The target is an acylphosphatase from Actinomycetes, an enzyme that hydrolyses acyl phosphates; the sequence used may represent one domain of the protein. The site consists largely of loops, bordered by helix and strand residues.

Target sequence: MISKRVIASGDVQGVYYRDTCRSTAVRHGVRGWVRNLPDGSVEALFEGEPEAVERLVEWAHEGSPAAFVDDVQIFEQEPGGLEGFEVRPTPTPRR

Starting design, a 64-residue minibinder: MRELTERERERLRIKSEVWSRAMRLNRLRRQVKAEGPSPASMAIRGALLARIYVLKRRARALSD

Predicted complex (target, then binder):
Amino acid sequence: MISKRVIASGDVQGVYYRDTCRSTAVRHGVRGWVRNLPDGSVEALFEGEPEAVERLVEWAHEGSPAAFVDDVQIFEQEPGGLEGFEVRPTPTPRR
Amino acid sequence: MRELTERERERLRIKSEVWSRAMRLNRLRRQVKAEGPSPASMAIRGALLARIYVLKRRARALSD
Repeated sequence: MISKRVIASGDVQGVYYRDTCRSTAVRHGVRGWVRNLPDGSVEALFEGEPEAVERLVEWAHEGSPAAFVDDVQIFEQEPGGLEGFEVRPTPTPRR
Repeated sequence: MRELTERERERLRIKSEVWSRAMRLNRLRRQVKAEGPSPASMAIRGALLARIYVLKRRARALSD
């Protein structure tokens, strides 16, 4: 089991990136989450078998059909034991 | 902005074509979720994805 967090930038919001990410992750048995960030990027966490996680990381460079991805930052981390795959809300800045 | 180059105009046409086909894919995805896949719906999905792939490659080549 491995865990990777990605941040995709480009034309990635408003193009069904999150929905496509979830369906792709479920198809490959990858757990985690995806969310829009306030700066216009999309953040996702992929957790699962190494080969499956790498497929999701590769997918993130292409994104959904309407997406035009400029860059993907990749961060490795310890698995958190996540279950399922969810779309999370955009984080709200604190006041 | 200044007047668009021919390259920029072509990229915009491609993005519009990609968007149109992506909208059709999204509607098809919802239909398949509700009713299940069929040979016809899978063929339509494949054709839309193949065309989008070609279009996105052309748009990337124009960004060089």

All structures and binding changes described here are computed, not measured in the laboratory.

In the starting model, binder helix 1 lies against target Val15, Tyr16, Pro65, Ala66 and Phe68, and its Lys15 pairs with target Asp11. On helix 2, Lys56 hydrogen-bonds to the target backbone and, like Arg60, forms a salt bridge with target Glu62. Each candidate mutates the best design so far, and its mutations are carried forward only if it ranks higher.

## Candidate 1

Mutating lysine 15 to valine and valine 18 to tryptophan is predicted to reduce affinity relative to the starting design. Both original residues rest on target Phe68, and the variant has no reliable pose. Loss of the salt bridge to target Asp11 or crowding by tryptophan could be responsible.

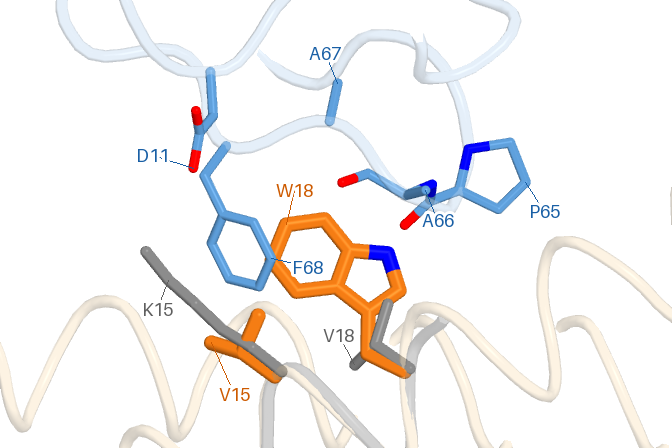
Lysine 15 to valine and valine 18 to tryptophan, overlaid on the earlier pose near target Asp11 and Phe68, with old side chains gray, new ones orange and target residues blue. The close-ups each come from a single predicted structure, whose polar contacts are dashed; the text follows the consensus of the predictions, so the two can differ.

## Candidate 2

Valine 18 to tyrosine with isoleucine 52 to leucine seems to hurt predicted binding. The original side chains meet target Phe68 and Pro65, respectively. The variant cannot be placed with confidence, so a poorer fit at either position is only a possibility.

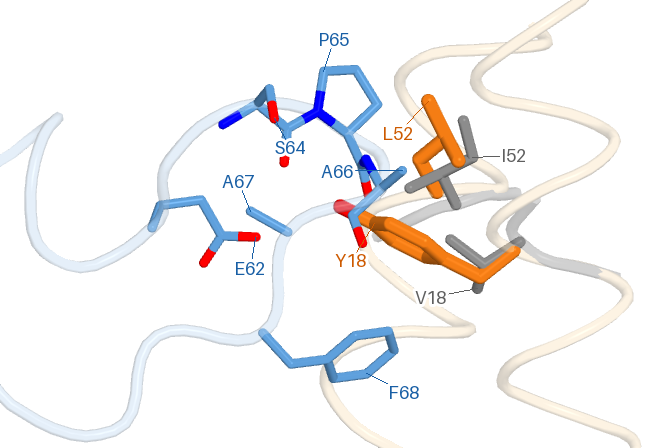
Valine 18 to tyrosine and isoleucine 52 to leucine, overlaid on the earlier pose near target Pro65 and Phe68.

## Candidate 3

When tryptophan 19 is changed to tyrosine, modelled binding is essentially unchanged. Tryptophan covers target Val15 and Ala66, whereas tyrosine only grazes target Gly14, suggesting that the larger ring is dispensable. The starting design is retained.

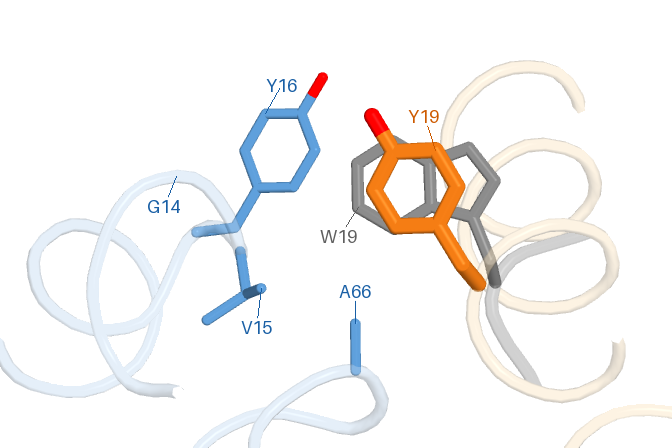
Tryptophan 19 to tyrosine beside target Gly14, Val15 and Ala66.

## Candidate 4

Asparagine 26 to arginine is classed by the prediction as strongly affinity-enhancing. This helix 1 position keeps its contact with target Tyr16 and gains a salt bridge to target Asp19. Arginine probably suits it because the long side chain can lie along the ring while bringing a positive charge to the carboxylate. This becomes the best design so far.

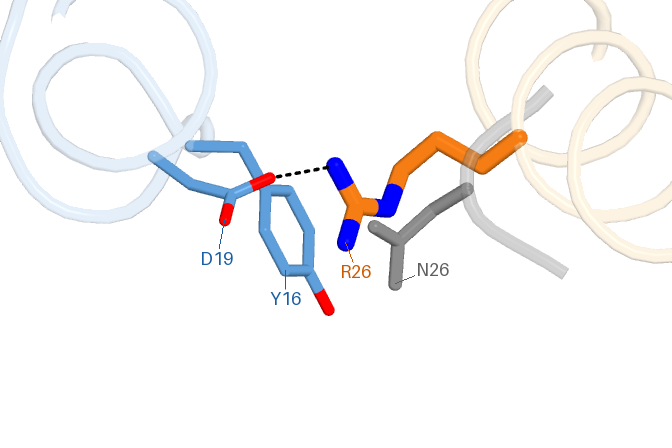
Asparagine 26 to arginine with target Tyr16 and Asp19.

## Candidate 5

Tryptophan 19 to isoleucine probably brings a large loss in computed affinity. No dependable pose emerges. A β-branched aliphatic side chain may be a poor substitute for a flat ring against target Val15 and Ala66.

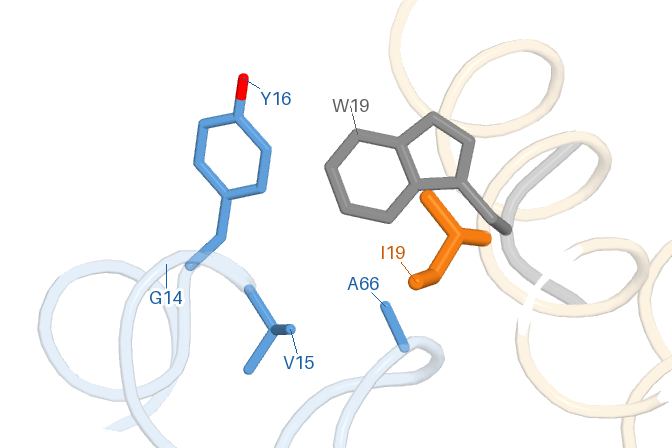
Tryptophan 19 to isoleucine near target Val15 and Ala66.

## Candidate 6

According to the model, combining threonine 5 to serine, tryptophan 19 to leucine and leucine 49 to glutamate likely diminishes binding. Leucine at 19 loses target Val15 and only brushes Ala66, although binder Lys56 gains contact with target Pro65. Positions 5 and 49 make no stable target contact before or after, so the missing ring is a plausible but unisolated cause.

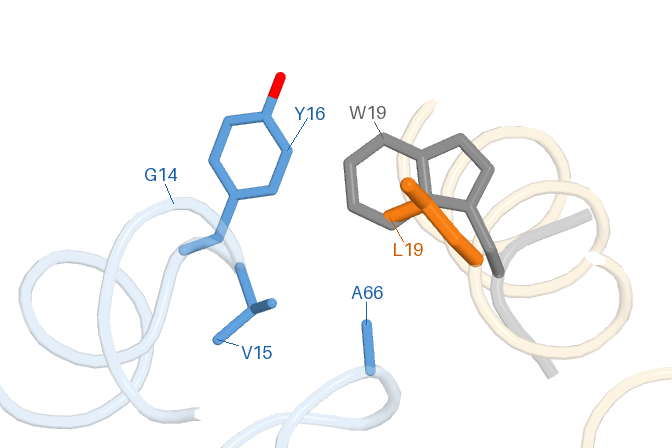
Tryptophan 19 to leucine near target Val15 and Ala66.

## Candidate 7

Isoleucine 52 to proline with arginine 60 to valine is predicted to reduce affinity sharply. In the best design so far, binder Ile52 rests on target Pro65, while Arg60 has no persistent partner. The variant's pose is uncertain, but proline lacks a backbone amide hydrogen and may disrupt helix 2.

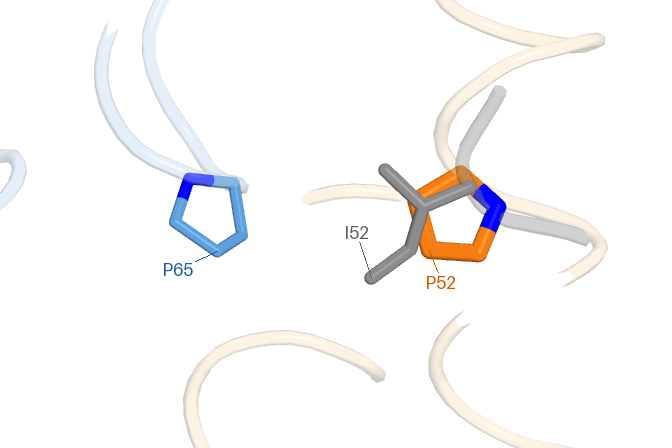
Isoleucine 52 to proline beside target Pro65.

## Candidate 8

Together, alanine 22 to valine, methionine 23 to arginine and alanine 59 to isoleucine seem to hurt modelled binding badly. Beforehand, binder Ala22 meets target Pro65 and Ala66, Met23 meets target Tyr16, and Ala59 meets target Phe68. Branched residues may crowd the alanine sites, or arginine may spoil the methionine's packing; no trustworthy pose is available to distinguish these explanations.

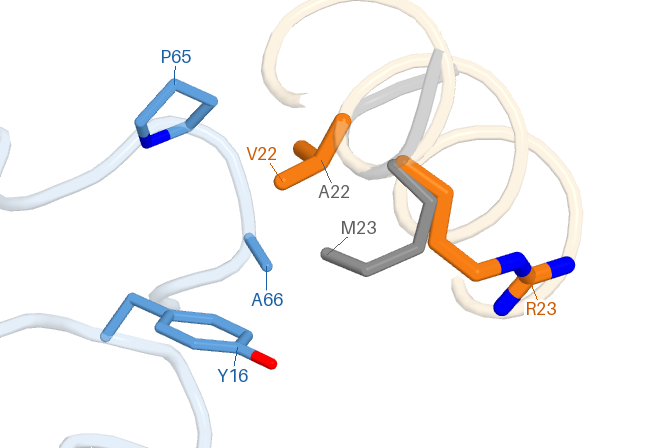
Alanine 22 to valine and methionine 23 to arginine, overlaid on the earlier pose near target Tyr16, Pro65 and Ala66.

## Candidate 9

When lysine 15 to leucine, valine 18 to isoleucine and alanine 59 to glutamate are introduced, predicted binding is greatly weakened. All three original residues touch target Phe68. The new arrangement is unresolved, but removing a positive charge and adding a negative one near target Asp11 is plausibly unfavorable.

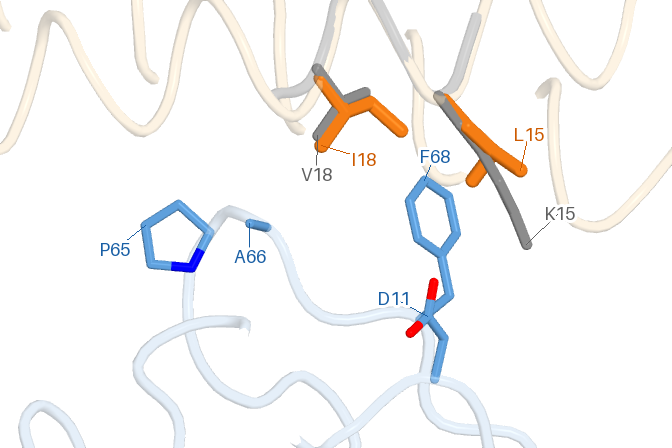
Lysine 15 to leucine and valine 18 to isoleucine, overlaid on the earlier pose near target Asp11 and Phe68.

## Candidate 10

Lysine 15 to arginine with arginine 26 to lysine is computed to be strongly affinity-reducing. The original residues pair with target Asp11 and Asp19, respectively. Both charges are conserved, yet the variant is not reliably placed, suggesting that reach or shape matters at one or both positions.

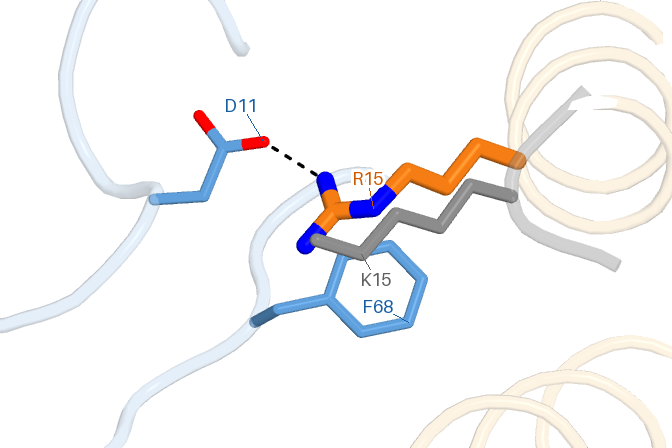
Lysine 15 to arginine with target Asp11 and Phe68.

## Candidate 11

Methionine 23 to valine is expected to cause a large loss in affinity. Valine fails to hold the contact with target Tyr16, and neighboring binder Ala22 loses target Pro65. Methionine's length and flexibility probably let it reach a ring that valine cannot.

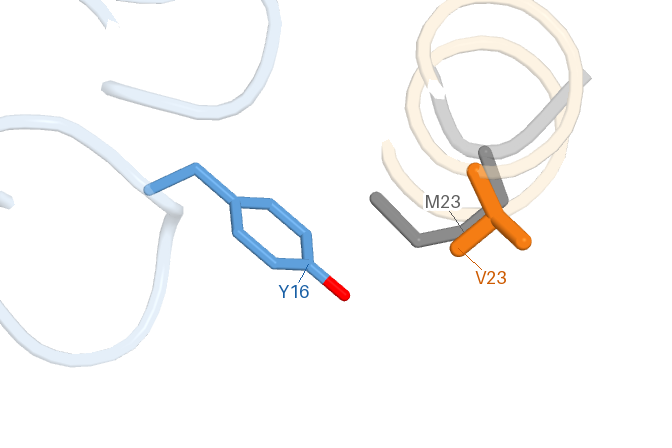
Methionine 23 to valine beside target Tyr16.

## Candidate 12

In the model, tryptophan 19 to tyrosine with arginine 29 to glutamine likely enhances binding. Tyrosine trades tryptophan's packing for glancing contacts with target Gly14, Tyr16 and Ala66, and neither residue at 29 engages the target consistently. These contacts do not explain the gain. Tyrosine alone is neutral in the starting design, so the benefit could come from glutamine, the combination or the altered background. Both mutations are carried forward.

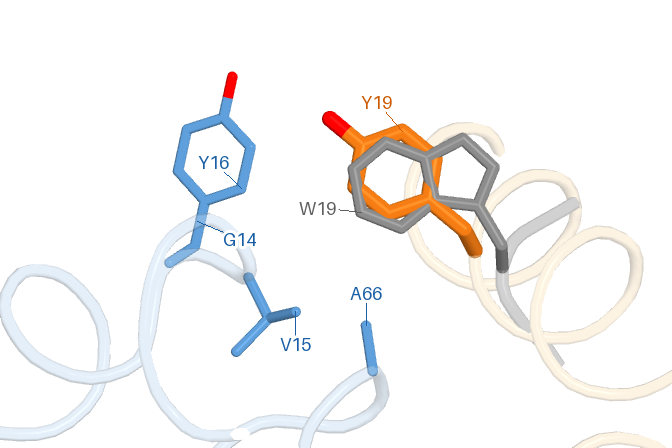
Tryptophan 19 to tyrosine among target Gly14, Val15, Tyr16 and Ala66.

## Candidate 13

Alanine 50 to glycine, arginine 60 to tyrosine and serine 63 to alanine are together predicted to enhance affinity. Where arginine only skims target Ala67, Phe68 and Val69, tyrosine lies against Phe68 and hydrogen-bonds to the Val69 backbone. Binder Lys56 also gains a hydrogen bond to the backbone of target Glu62. Positions 50 and 63 have no lasting target contacts, so tyrosine is a plausible contributor, although it is not introduced alone. All three mutations are kept.

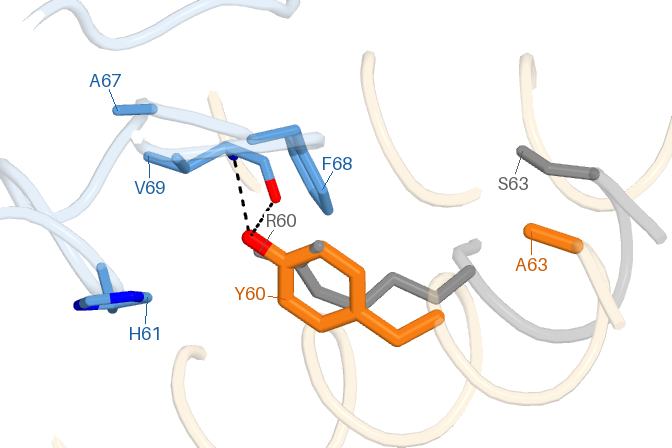
Arginine 60 to tyrosine and serine 63 to alanine with target His61, Ala67, Phe68 and Val69.

## Candidate 14

Serine 16 to alanine with alanine 59 to arginine seems to hurt computed binding. Position 16 forms no steady contact either way. Arginine retains target Phe68 and adds a salt bridge to target Asp11, while binder Lys15 and Val18 gain packing against target Asp11 and Ala66, respectively. Binder Lys56, however, loses its hydrogen bond to the target Glu62 backbone.

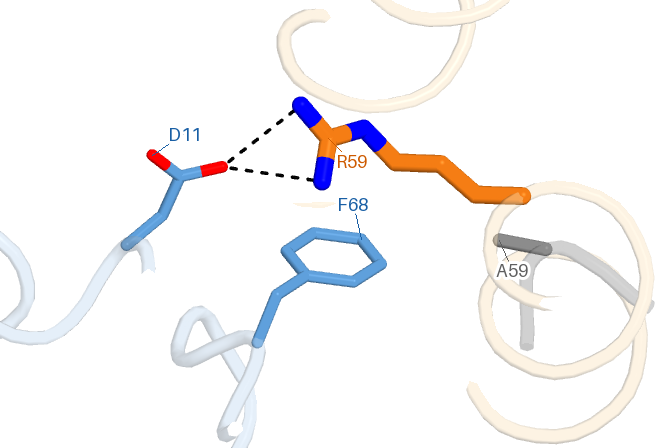
Alanine 59 to arginine with target Asp11 and Phe68.

## Candidate 15

When arginine 30 to methionine and alanine 59 to arginine are introduced, modelled binding is weakened. Neither residue at 30 holds a target contact. Binder Arg59 again engages target Asp11 and Phe68, and this time binder Lys56 loses its salt bridge to target Glu62.

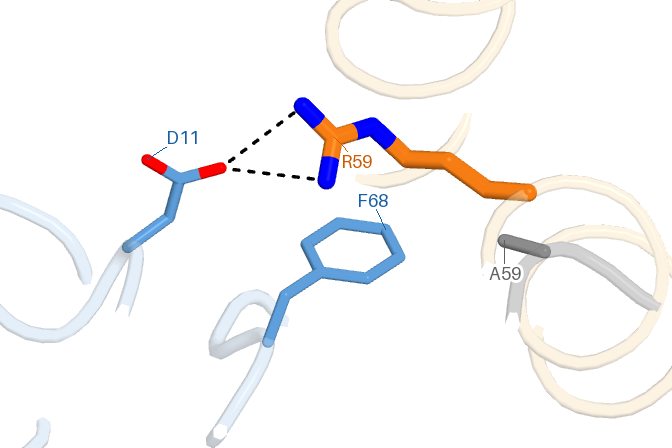
Alanine 59 to arginine beside target Asp11 and Phe68.

## Candidate 16

The combination of alanine 22 to methionine, leucine 25 to tyrosine and alanine 59 to histidine is predicted to be strongly affinity-reducing. Methionine adds target Tyr16 to its position's contacts, histidine stays on target Phe68, and binder Val18 gains target Ala66. Tyrosine gives up leucine's contact with target Pro65. That loss or the added bulk may account for the result.

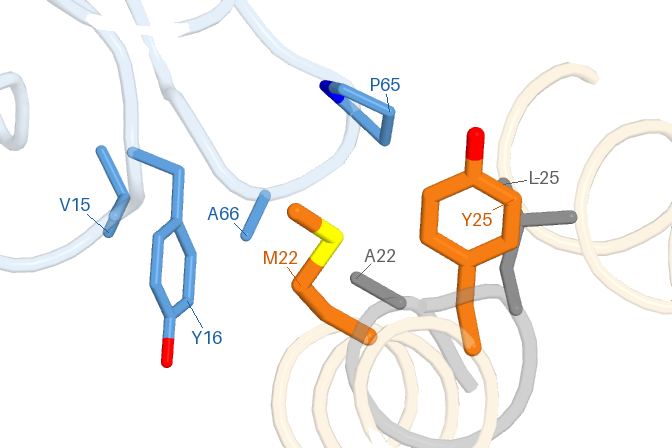
Alanine 22 to methionine and leucine 25 to tyrosine near target Tyr16, Pro65 and Ala66.

## Candidate 17

Alanine 59 to arginine on its own probably lowers affinity in the model. The salt bridge to target Asp11 reappears, contact with target Phe68 persists, and binder Lys15, Val18 and Tyr60 all gain packing. The contacts therefore do not explain the decline, and the Lys56 losses of candidates 14 and 15 are not required for it. Confining a large charged group near binder Lys15 may cost more than the salt bridge returns.

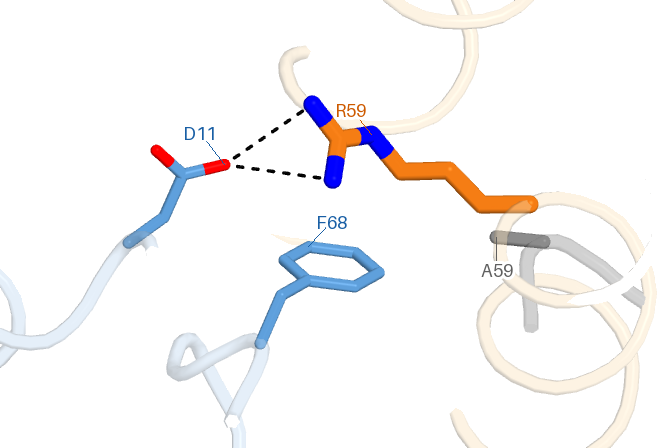
Alanine 59 to arginine near target Asp11 and Phe68.

## Candidate 18

According to the prediction, tyrosine 60 to phenylalanine likely diminishes binding. The ring rests against target Phe68 and Val69 but cannot hydrogen-bond to the Val69 backbone, and binder Lys56 loses its bond to the target Glu62 backbone. Since only a hydroxyl is removed, that group probably helps anchor helix 2.

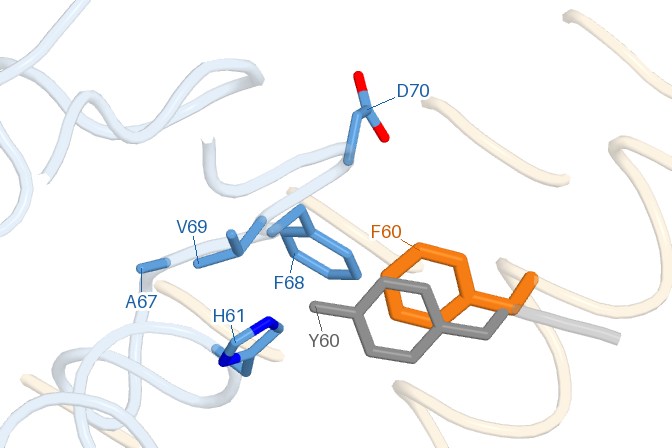
Tyrosine 60 to phenylalanine with target Phe68 and Val69.

## Resulting design

Candidate 13 is the best overall, with predicted binding far better than that of the starting design. It carries asparagine 26 to arginine, tryptophan 19 to tyrosine, arginine 29 to glutamine, alanine 50 to glycine, arginine 60 to tyrosine and serine 63 to alanine. Its interface is modelled with confidence, and binder Tyr19 here rests on target Val15.

Final sequence: MRELTERERERLRIKSEVYSRAMRLRRLQRQVKAEGPSPASMAIRGALLGRIYVLKRRAYALAD

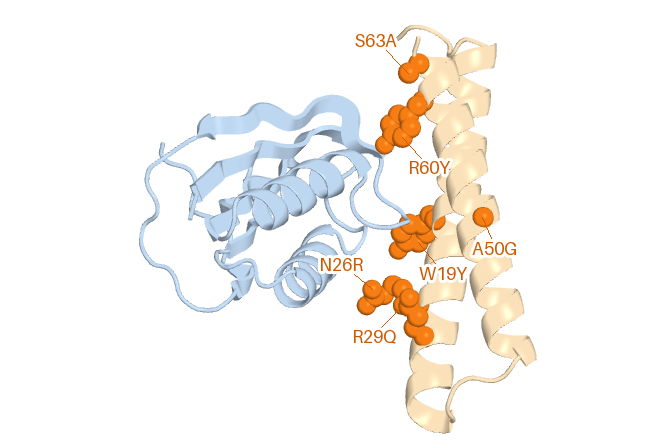
The final complex, with the target in pale blue, the binder in pale orange and side chains that differ from the start as orange spheres.

## What the target favors

On binder helix 1, the predictions favor arginine at 26, spanning target Tyr16 and Asp19, and a long, flexible methionine at 23 against the same ring. Position 19 accepts either tryptophan or tyrosine. On helix 2, they favor tyrosine at 60, which offers a ring to target Phe68 and a hydroxyl to the target Val69 backbone. Binder Lys56 pairs with target Glu62 and hydrogen-bonds to the backbone of target Glu62, Ser64, Pro65 and Ala67, although no mutation tests it.

Binder Lys15, Val18 and Ala59 surround target Phe68, with the lysine also pairing with target Asp11, while binder Ala22, Leu25 and Ile52 supply small or medium nonpolar side chains around target Pro65. The predictions favor keeping these, though all except Ala59 are changed only in combination.

They disfavor isoleucine at 19, valine at 23, arginine at 59 despite its extra salt bridge, and removal of the hydroxyl at 60. Combined mutations argue more tentatively against leucine at 19, added bulk at 18 or 22, and proline within helix 2.